Minibinder variants against anthranilate synthase component 2

A phenylalanine on a helix of anthranilate synthase component 2 stands at the centre of this binding site. Around it lie polar and aromatic residues of the same helix, a loop, and strand residues that include an aspartate, a valine and an arginine.

Target sequence: MIILIDNYDSFTFNVFHYLSEIGAKVNVYRNDKITSEEVLEKKPKAIVLSPGPKTPDDAGICLDLIKKNIHLPMLGICLGHQSIAQAYGASIVECDEIMHGKIDQIEHSQHSLFKGVSNIFEATRYHSLIIQNQSLPKEIEVIAKTKKNIIMGIAHKEKNIFGLQFHPESIGTKIGKSILTNFLNIIKYES

Starting binder sequence: QSIFEMVAGSSKSDAFKIYLFVQAQYHIRLAELERRGEAAKKQIKALTDWFNDFKFFVIDFVNQ

Structure prediction before any mutation:
Amino acid sequence: MIILIDNYDSFTFNVFHYLSEIGAKVNVYRNDKITSEEVLEKKPKAIVLSPGPKTPDDAGICLDLIKKNIHLPMLGICLGHQSIAQAYGASIVECDEIMHGKIDQIEHSQHSLFKGVSNIFEATRYHSLIIQNQSLPKEIEVIAKTKKNIIMGIAHKEKNIFGLQFHPESIGTKIGKSILTNFLNIIKYES
Amino acid sequence: QSIFEMVAGSSKSDAFKIYLFVQAQYHIRLAELERRGEAAKKQIKALTDWFNDFKFFVIDFVNQ
């Protein structure tokens, strides 16, 4: 089963739904109603961190869970992506453009998370915070960005840990289900 | 019949459609309240608390 950490976001359900539709069993916990130790003791096949308000410092157990996670695959979406980056030592800063549900074009690096996805694709952006360029540590690579060089996707070079600044769970992100399917295939998820 | 009862009497696929409808209404009402600023702070909290409860009700229903 997969554990989905809810950062009190309405789109957490959309993440839950699409993962379940693809064939994953998903248990959802609020970011302040479970401990990192309890999550790890459940031995999930992966951990998914939802979108949410505010900053990684306000995202309940997310930073602690990322730091304590040694082996488990992980996917962070929007706030979850920022939390992964921050836990690995990156800086989270304000974006020059505040995005409130706008469709933008994103280019990817042909990382396996984007298998079968056009090199340039449309996605919904809902954020005011971004990863500061060149603040990522050596073990994290950029796998997607906008034309203005805003980081839209990250991956650990050796572990199955990924982050997406855009919303694959949004109806406006037509290829979002393909990306979630690719994540399950990369981690060899079996229901 | 309440929205909770509608979910409980639905299929899992229909529960998702009901959730999307309620989600859209939540965001519309939230935007209206936010335009009122500080005067609507308590109403925003009440609406948001209600919606978070509904979200987990639907999650629990689908996971049965």
């Amino acid at each position: 089963m997969i554990i989905l950490i809810d950062n009190y976001d309405s789109f957490t359900f959309n993440v839950f739904h699409y993962l379940s539709e693809i064939g994953a069993k998903v248990n959802v916990y609020r970011n302040d109603k479970i401990t990192s130790e309890e999550v790890l003791e459940k031995k999930p096949k992966a951990i998914v961190l939802s979108p949410g308000p505010k900053t990684p410092d306000d995202a309940g157990i997310c930073l602690d869970l990322i730091k304590k996670n040694i082996h488990l695959p992980m996917l962070g979406i929007c706030l979850g992506h920022q939390s992964i980056a921050q836990a690995y030592g990156a800086s989270i800063v304000e974006c020059d453009e505040i995005m409130h549900g706008k469709i933008d074009q994103i280019e990817h690096s042909q990382h396996s998370l984007f298998k079968g996805v056009s090199n340039i694709f449309e996605a919904t952006r809902y954020h005011s915070l971004i990863i500061q360029n060149q603040s990522l540590p050596k073990e994290i690579e950029v796998i997607a960005k906008t034309k203005k060089n805003i980081i839209m996707g990250i991956a650990h070079k050796e572990k199955n840990i990924f982050g997406l600044q855009f919303h694959p769970e949004s109806i406006g992100t037509k290829i979002g289900k393909s990306i979630l399917t690719n994540f399950l295939n990369i981690i060899k998820y079996e229901s | 019949q309440s929205i909770f009862e509608m979910v409980a009497g639905s299929s899992k696929s229909d529960a998702f459609k009901i959730y999307l409808f309620v989600q859209a209404q939540y965001h519309i009402r939230l935007a209206e309240l936010e335009r009122r600023g500080e005067a609507a702070k308590k109403q925003i909290k009440a609406l948001t608390d209600w919606f978070n409860d509904f979200k987990f009700f639907v999650i629990d229903f689908v996971n049965q």

All structures and changes in binding described here are computed, and none has been checked by experiment.

The 64-residue binder meets the target with its second and third helices. The central phenylalanine, target Phe13, touches binder Phe16 and Tyr19 from helix 2 and binder Val58 and Ile59 from helix 3. The target also has a Phe16 of its own. Each round mutates the parent, meaning the best design so far, and is judged against it.

Round 1 makes Q23Y in helix 2, which is predicted to be very harmful. In the parent, binder Gln23 hydrogen-bonds to target Asn14 and the backbone of target Ser10 while resting against target Phe11. With tyrosine, the binder cannot be placed reliably. A large, rigid ring probably cannot stand in for an amide that both donates and accepts hydrogen bonds. The starting design remains the parent.

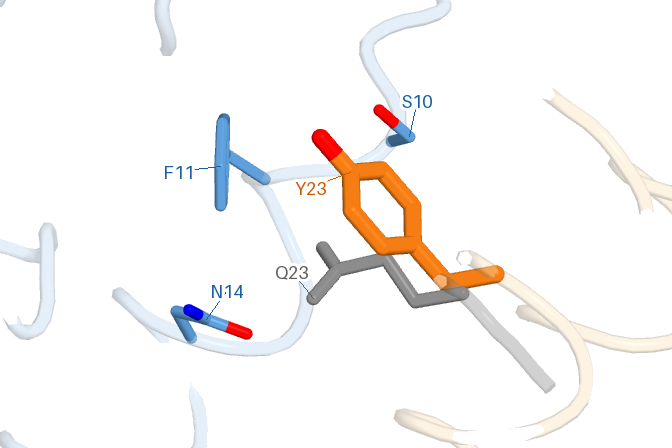
Q23Y is shown with the old side chain in gray, the new one in orange, and target Ser10, Phe11 and Asn14 in blue. Throughout, dashed lines are the polar contacts of just the one model drawn; the discussion ignores those that don't recur across predictions.

Round 2 tries K55W/F56Y in helix 3, and the modelled interaction gets much weaker. Binder Lys55 forms a salt bridge with target Asp6 and a hydrogen bond to the backbone of target Asp9, while binder Phe56 lies across target Asp6, Val28 and Arg30. The variant yields no trustworthy complex. Trading the lysine's charge for bulk is a plausible cause, though the added hydroxyl at position 56 may also matter. Neither mutation is kept.

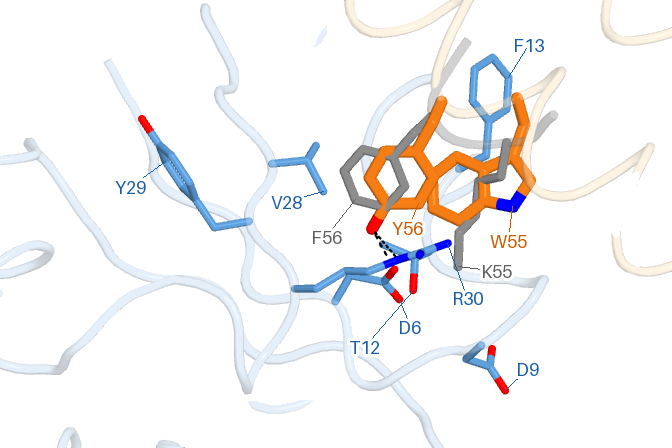
K55W/F56Y is shown with target Asp6, Asp9, Val28 and Arg30.

In round 3, V58L/I59L in helix 3 is predicted to diminish binding. Binder Leu58 still touches target Phe13, and binder Leu59 keeps the isoleucine's partners, target Phe13, Phe16 and Val28. Elsewhere, binder Phe16 reaches target Asn14 and binder Leu20 reaches target Ile171, but binder Asn63 loses its hydrogen bond to the backbone of target Val26. The leucines may seat the helix differently, suggesting that shape matters as well as hydrophobicity. The parent stands.

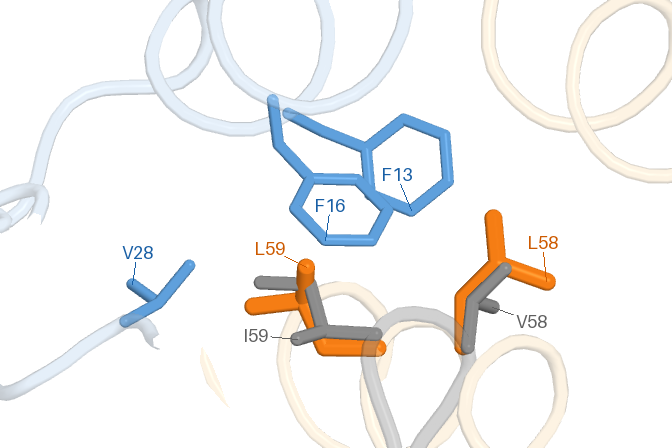
V58L/I59L is shown beside target Phe13, Phe16 and Val28.

Round 4 puts F16S/Y19W into helix 2 and is predicted to diminish binding sharply. Binder Phe16 lies against target Phe13 and His17, whereas serine offers only a hydrogen bond to that histidine. Binder Trp19 stays on target Phe13 but bonds to target Asn14, in place of the tyrosine's bond to the target Ser10 backbone. The new polar contacts apparently do not repay what is lost, and the pair is dropped.

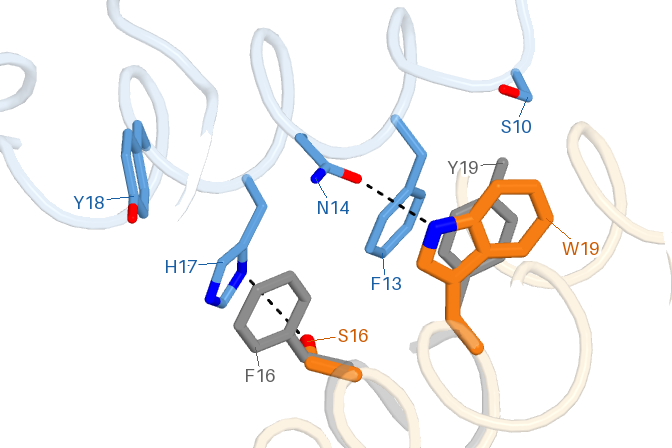
F16S/Y19W is shown with target Ser10, Phe13, Asn14 and His17.

Round 5 combines Y19I/D53W, which is predicted to be strongly harmful. Isoleucine lacks the ring that binder Tyr19 sets against target Phe13 and the hydroxyl it offers the target Ser10 backbone. Binder Asp53, in helix 3, only grazes target Arg30 in the parent. No dependable bound arrangement emerges, so either mutation could be responsible, and neither is retained.

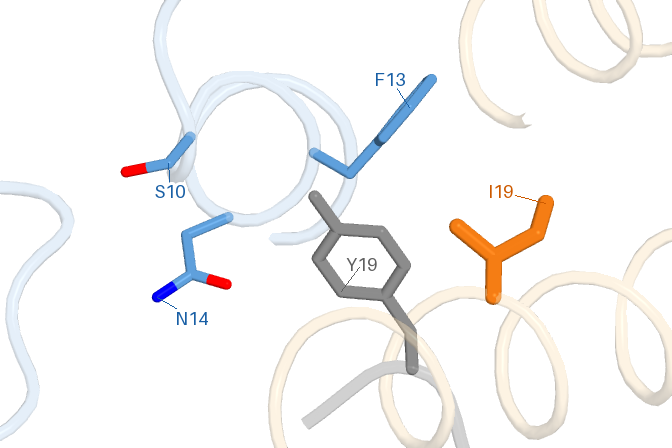
Y19I is shown near target Ser10, Phe13 and Asn14.

With K55R/V58I in round 6, the modelled interaction gets weaker. Binder Arg55 preserves the lysine's links to target Asp6 and the Asp9 backbone and adds packing against Asp9, while binder Ile58 stays on target Phe13. Binder Phe16 and Leu20 pick up target Asn14 and Ile171, respectively, but binder Gln23 leaves target Phe11. These contacts do not clearly explain the decline. The parent is unchanged.

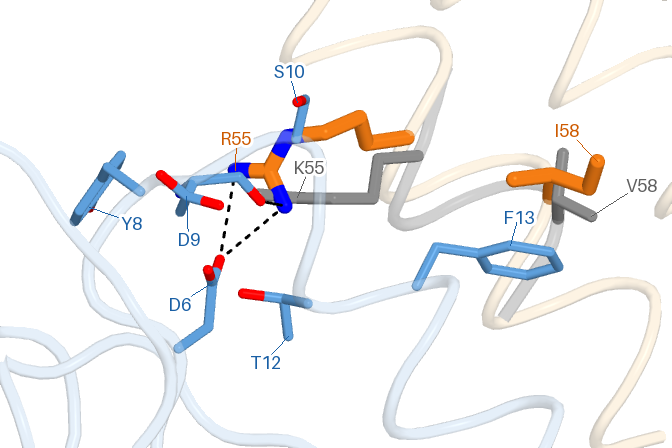
K55R/V58I is shown with target Asp6, Asp9 and Phe13.

Round 7 brings Y19A/K55N, predicted to be very harmful. Binder Ala19 and Asn55 both touch target Phe13, but the salt bridge to target Asp6 and the hydrogen bonds to the target backbone at Asp9 and Ser10 are gone. Among other shifts, binder His27 trades its hydrogen bond with target Ser10 for contact with target Phe11. The shorter side chains seem unable to reach the polar anchors, and both are discarded.

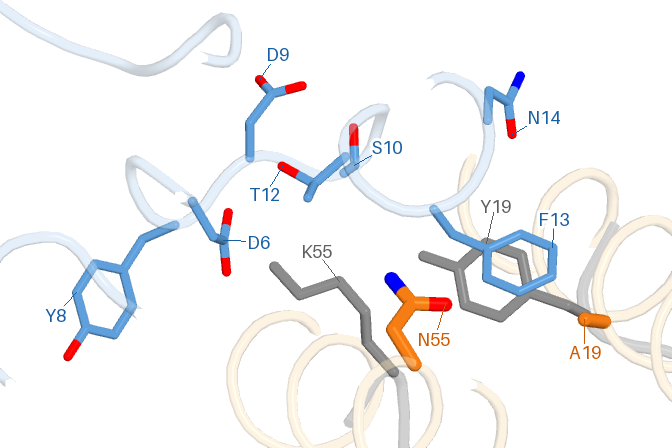
Y19A/K55N is shown among target Asp6, Asp9, Ser10 and Phe13.

In round 8, Y19T/I59S makes the modelled interaction far weaker. Binder Thr19 gives up the tyrosine's contacts and merely brushes target His17. Binder Ser59 remains beside target Phe13 and Phe16 but no longer reaches Val28, leaving a small polar group on a hydrophobic patch. New contacts elsewhere, such as binder Asn52 against target Arg30, apparently cannot make up for thinner packing from both helices. The starting design is still the parent.

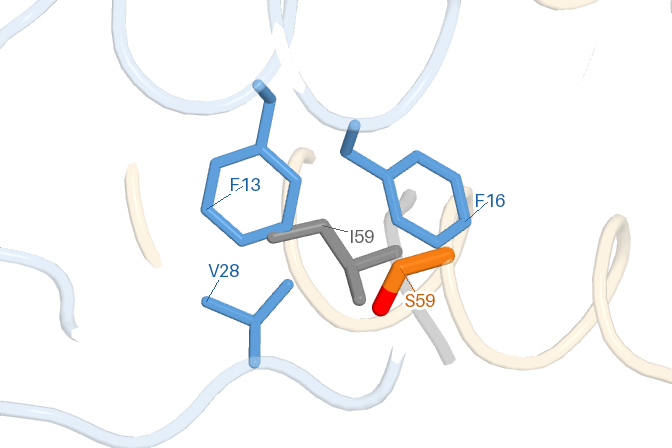
I59S is shown beside target Phe13, Phe16 and Val28.

Round 9 makes L20Y in helix 2, which is predicted to boost binding. Binder Leu20 has only a glancing contact with target Asn14. Tyrosine lies against target Phe13, Asn14 and His17 and hydrogen-bonds to the histidine, and binder Phe56 gains contact with target Tyr29. A ring with a polar tip appears well suited to this partly aromatic, partly polar surface. The L20Y variant becomes the parent.

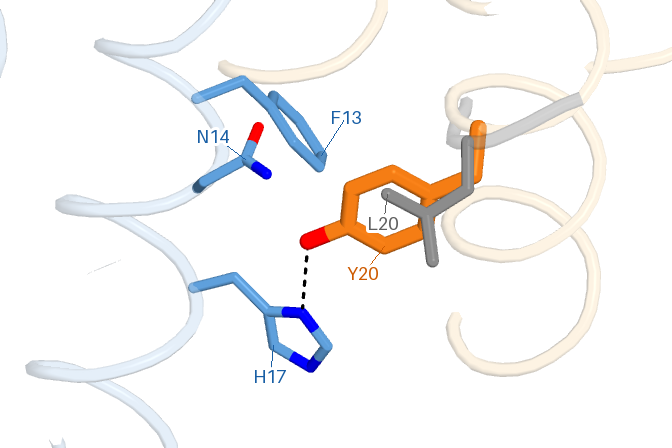
L20Y is shown with target Phe13, Asn14 and His17.

Round 10 tries F56E, and the modelled interaction gets much weaker. Binder Phe56 covers target Asp6, Val28, Tyr29 and Arg30, and with glutamate there the binder has no reliable placement. Although a carboxylate could in principle pair with target Arg30, it probably covers the valine poorly and may be repelled by the aspartate. The mutation is not kept.

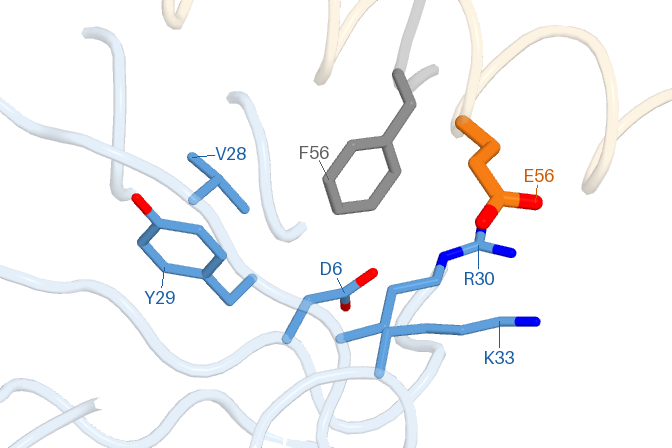
F56E is shown near target Asp6, Val28, Tyr29 and Arg30.

In round 11, Y20F is predicted to be harmful. Binder Phe20 still meets target Phe13 and His17 but loses the hydrogen bond to His17 and the contact with Asn14. Binder Asn52 also parts from target Tyr8. Since only the hydroxyl is removed, the comparison suggests that the tyrosine's polar tip contributes beyond its ring. Binder Tyr20 stays.

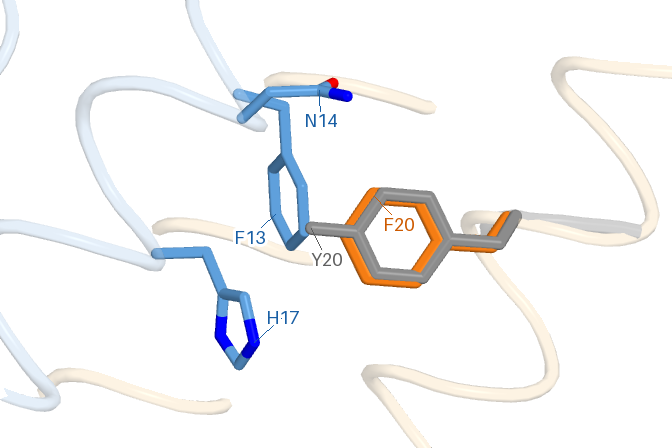
Y20F is shown beside target Phe13, Asn14 and His17.

Round 12 places F51H/K55I in helix 3 and is predicted to diminish binding greatly. Binder His51 keeps the phenylalanine's contact with target Ser10 and adds a hydrogen bond to it. Binder Ile55 also leans on that serine, giving up the lysine's links to target Asp6, Asp9 and Phe13, and binder Phe56 loses target Tyr29. The missing salt bridge is a likely cost, though the mutations are not tested separately. The parent carries on without them.

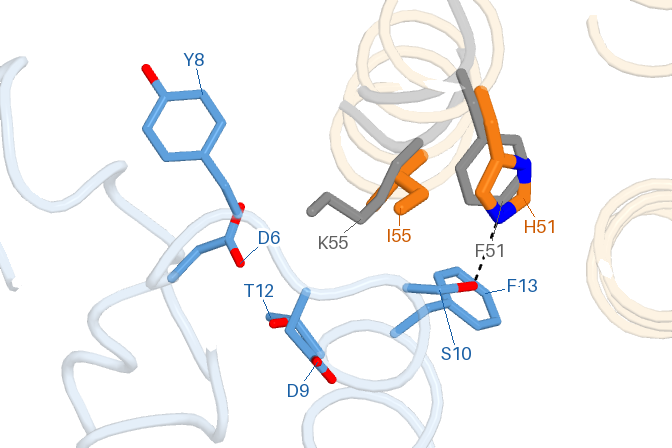
F51H/K55I is shown with target Asp6, Asp9, Ser10 and Phe13.

Round 13 combines F16I/F56M, and the modelled interaction gets stronger. Binder Ile16 keeps the ring's partners, target Phe13 and His17. Binder Met56 holds target Val28 and Arg30 but no longer touches Asp6 or Tyr29. The contacts alone do not account for the gain. These smaller hydrophobic side chains may simply fit more comfortably, and neither can be credited alone. Both join L20Y in the parent.

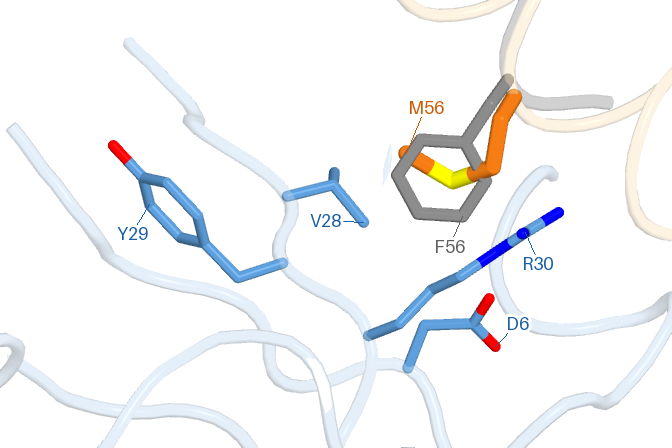
F56M is shown near target Asp6, Val28, Tyr29 and Arg30.

In round 14, V58W/V62M near the end of helix 3 is predicted to be very harmful. In the parent, binder Val58 sits against target Phe13 and binder Val62 against target Phe16. The variant gives no credible bound structure, possibly because the larger side chains crowd those rings and hold the helix away. Both valines are retained.

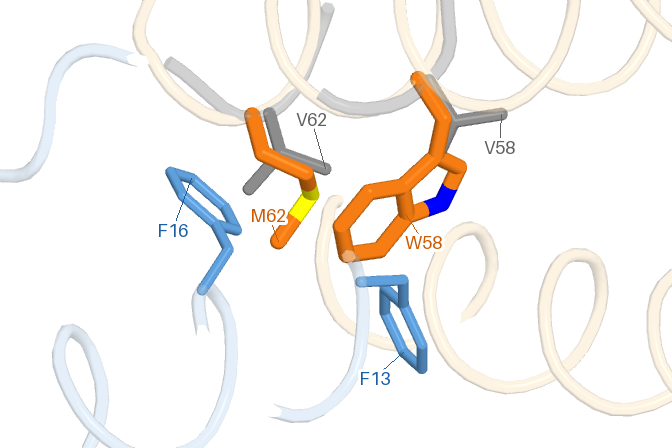
V58W/V62M is shown with target Phe13 and Phe16.

Round 15 brings I3P/F51M, predicted to be helpful. Binder position 3, in helix 1, has no lasting contact with the target as either isoleucine or proline. Binder Met51 touches target Ser10, as the phenylalanine does. Relative to the parent, binder Gln23 gains a further hydrogen bond to target Ser10 and contact with target Phe11, and binder Tyr26 settles against the same serine. A flexible methionine may let these neighbours sit closer, but an indirect effect of the proline cannot be excluded. Both mutations are carried forward.

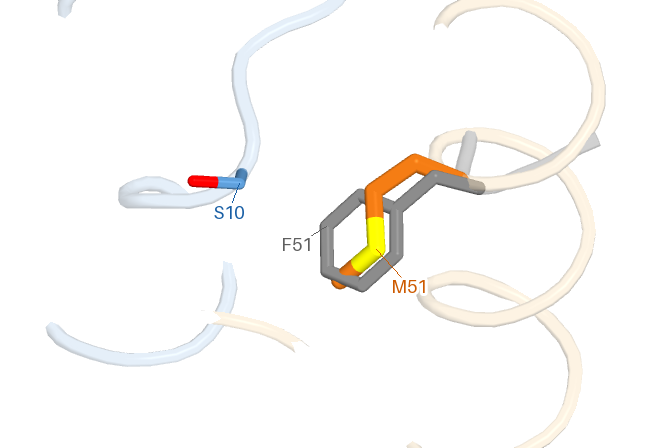
F51M is shown beside target Ser10.

With Y20Q/M56Q in round 16, the modelled interaction gets far weaker. Binder Gln20 hydrogen-bonds to target Asn14 but loses the tyrosine's packing and its bond to target His17. Binder Gln56 leaves target Val28 and only skims target Arg30 and Lys33. Binder Tyr19 and Gln23 each lose a hydrogen bond to target Ser10, and binder Lys55 comes close to the like charge of target Arg30. Polar amides seem poor substitutes for the packing at these positions, and the pair is dropped.

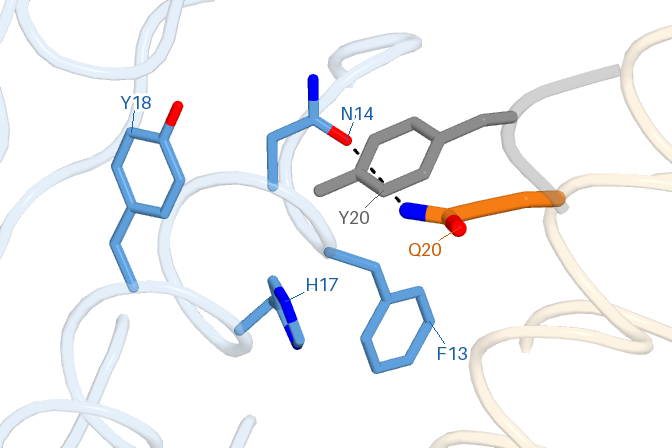
Y20Q is shown with target Phe13, Asn14, His17 and Tyr18.

The best design of the series is the round 15 variant. It carries I3P/F16I/L20Y/F51M/F56M and is predicted to bind far better than the starting design, with a confidently modelled interface.

Final binder sequence: QSPFEMVAGSSKSDAIKIYYFVQAQYHIRLAELERRGEAAKKQIKALTDWMNDFKMFVIDFVNQ

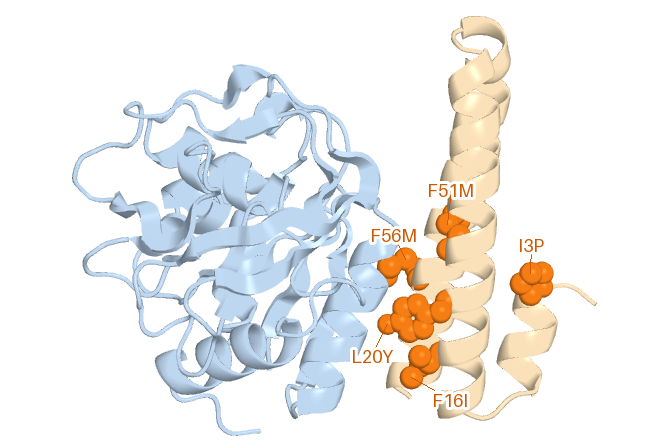
The whole final complex is shown with the target in pale blue, the binder in pale orange, and the side chains that differ from the start as orange spheres.

The predictions favor a binder that surrounds target Phe13 with well-fitted hydrophobic side chains and ties into the polar groups nearby. On binder helix 2, that means Tyr19 and Gln23 reaching the target Ser10 backbone, and Tyr20 supplying both a ring and a hydrogen bond to target His17. On binder helix 3, it means Lys55 paired with target Asp6, a hydrophobic residue such as Met56 over target Val28 and Arg30, and compact, branched Val58, Ile59 and Val62 against the target's Phe13 and Phe16. Binder positions 16 and 51 need not be aromatic, as isoleucine and methionine serve in the best design.

The predictions disfavor tyrosine at binder position 23, loss of the hydroxyl at 20 and an acidic residue at 56, each shown by a single mutation. Less directly, from paired mutations, they also argue against replacing binder Tyr19 or Lys55, even with tryptophan or arginine respectively, against glutamine at 20 and 56, against enlarging the valines at 58 and 62, and against reshaping or shrinking Ile59.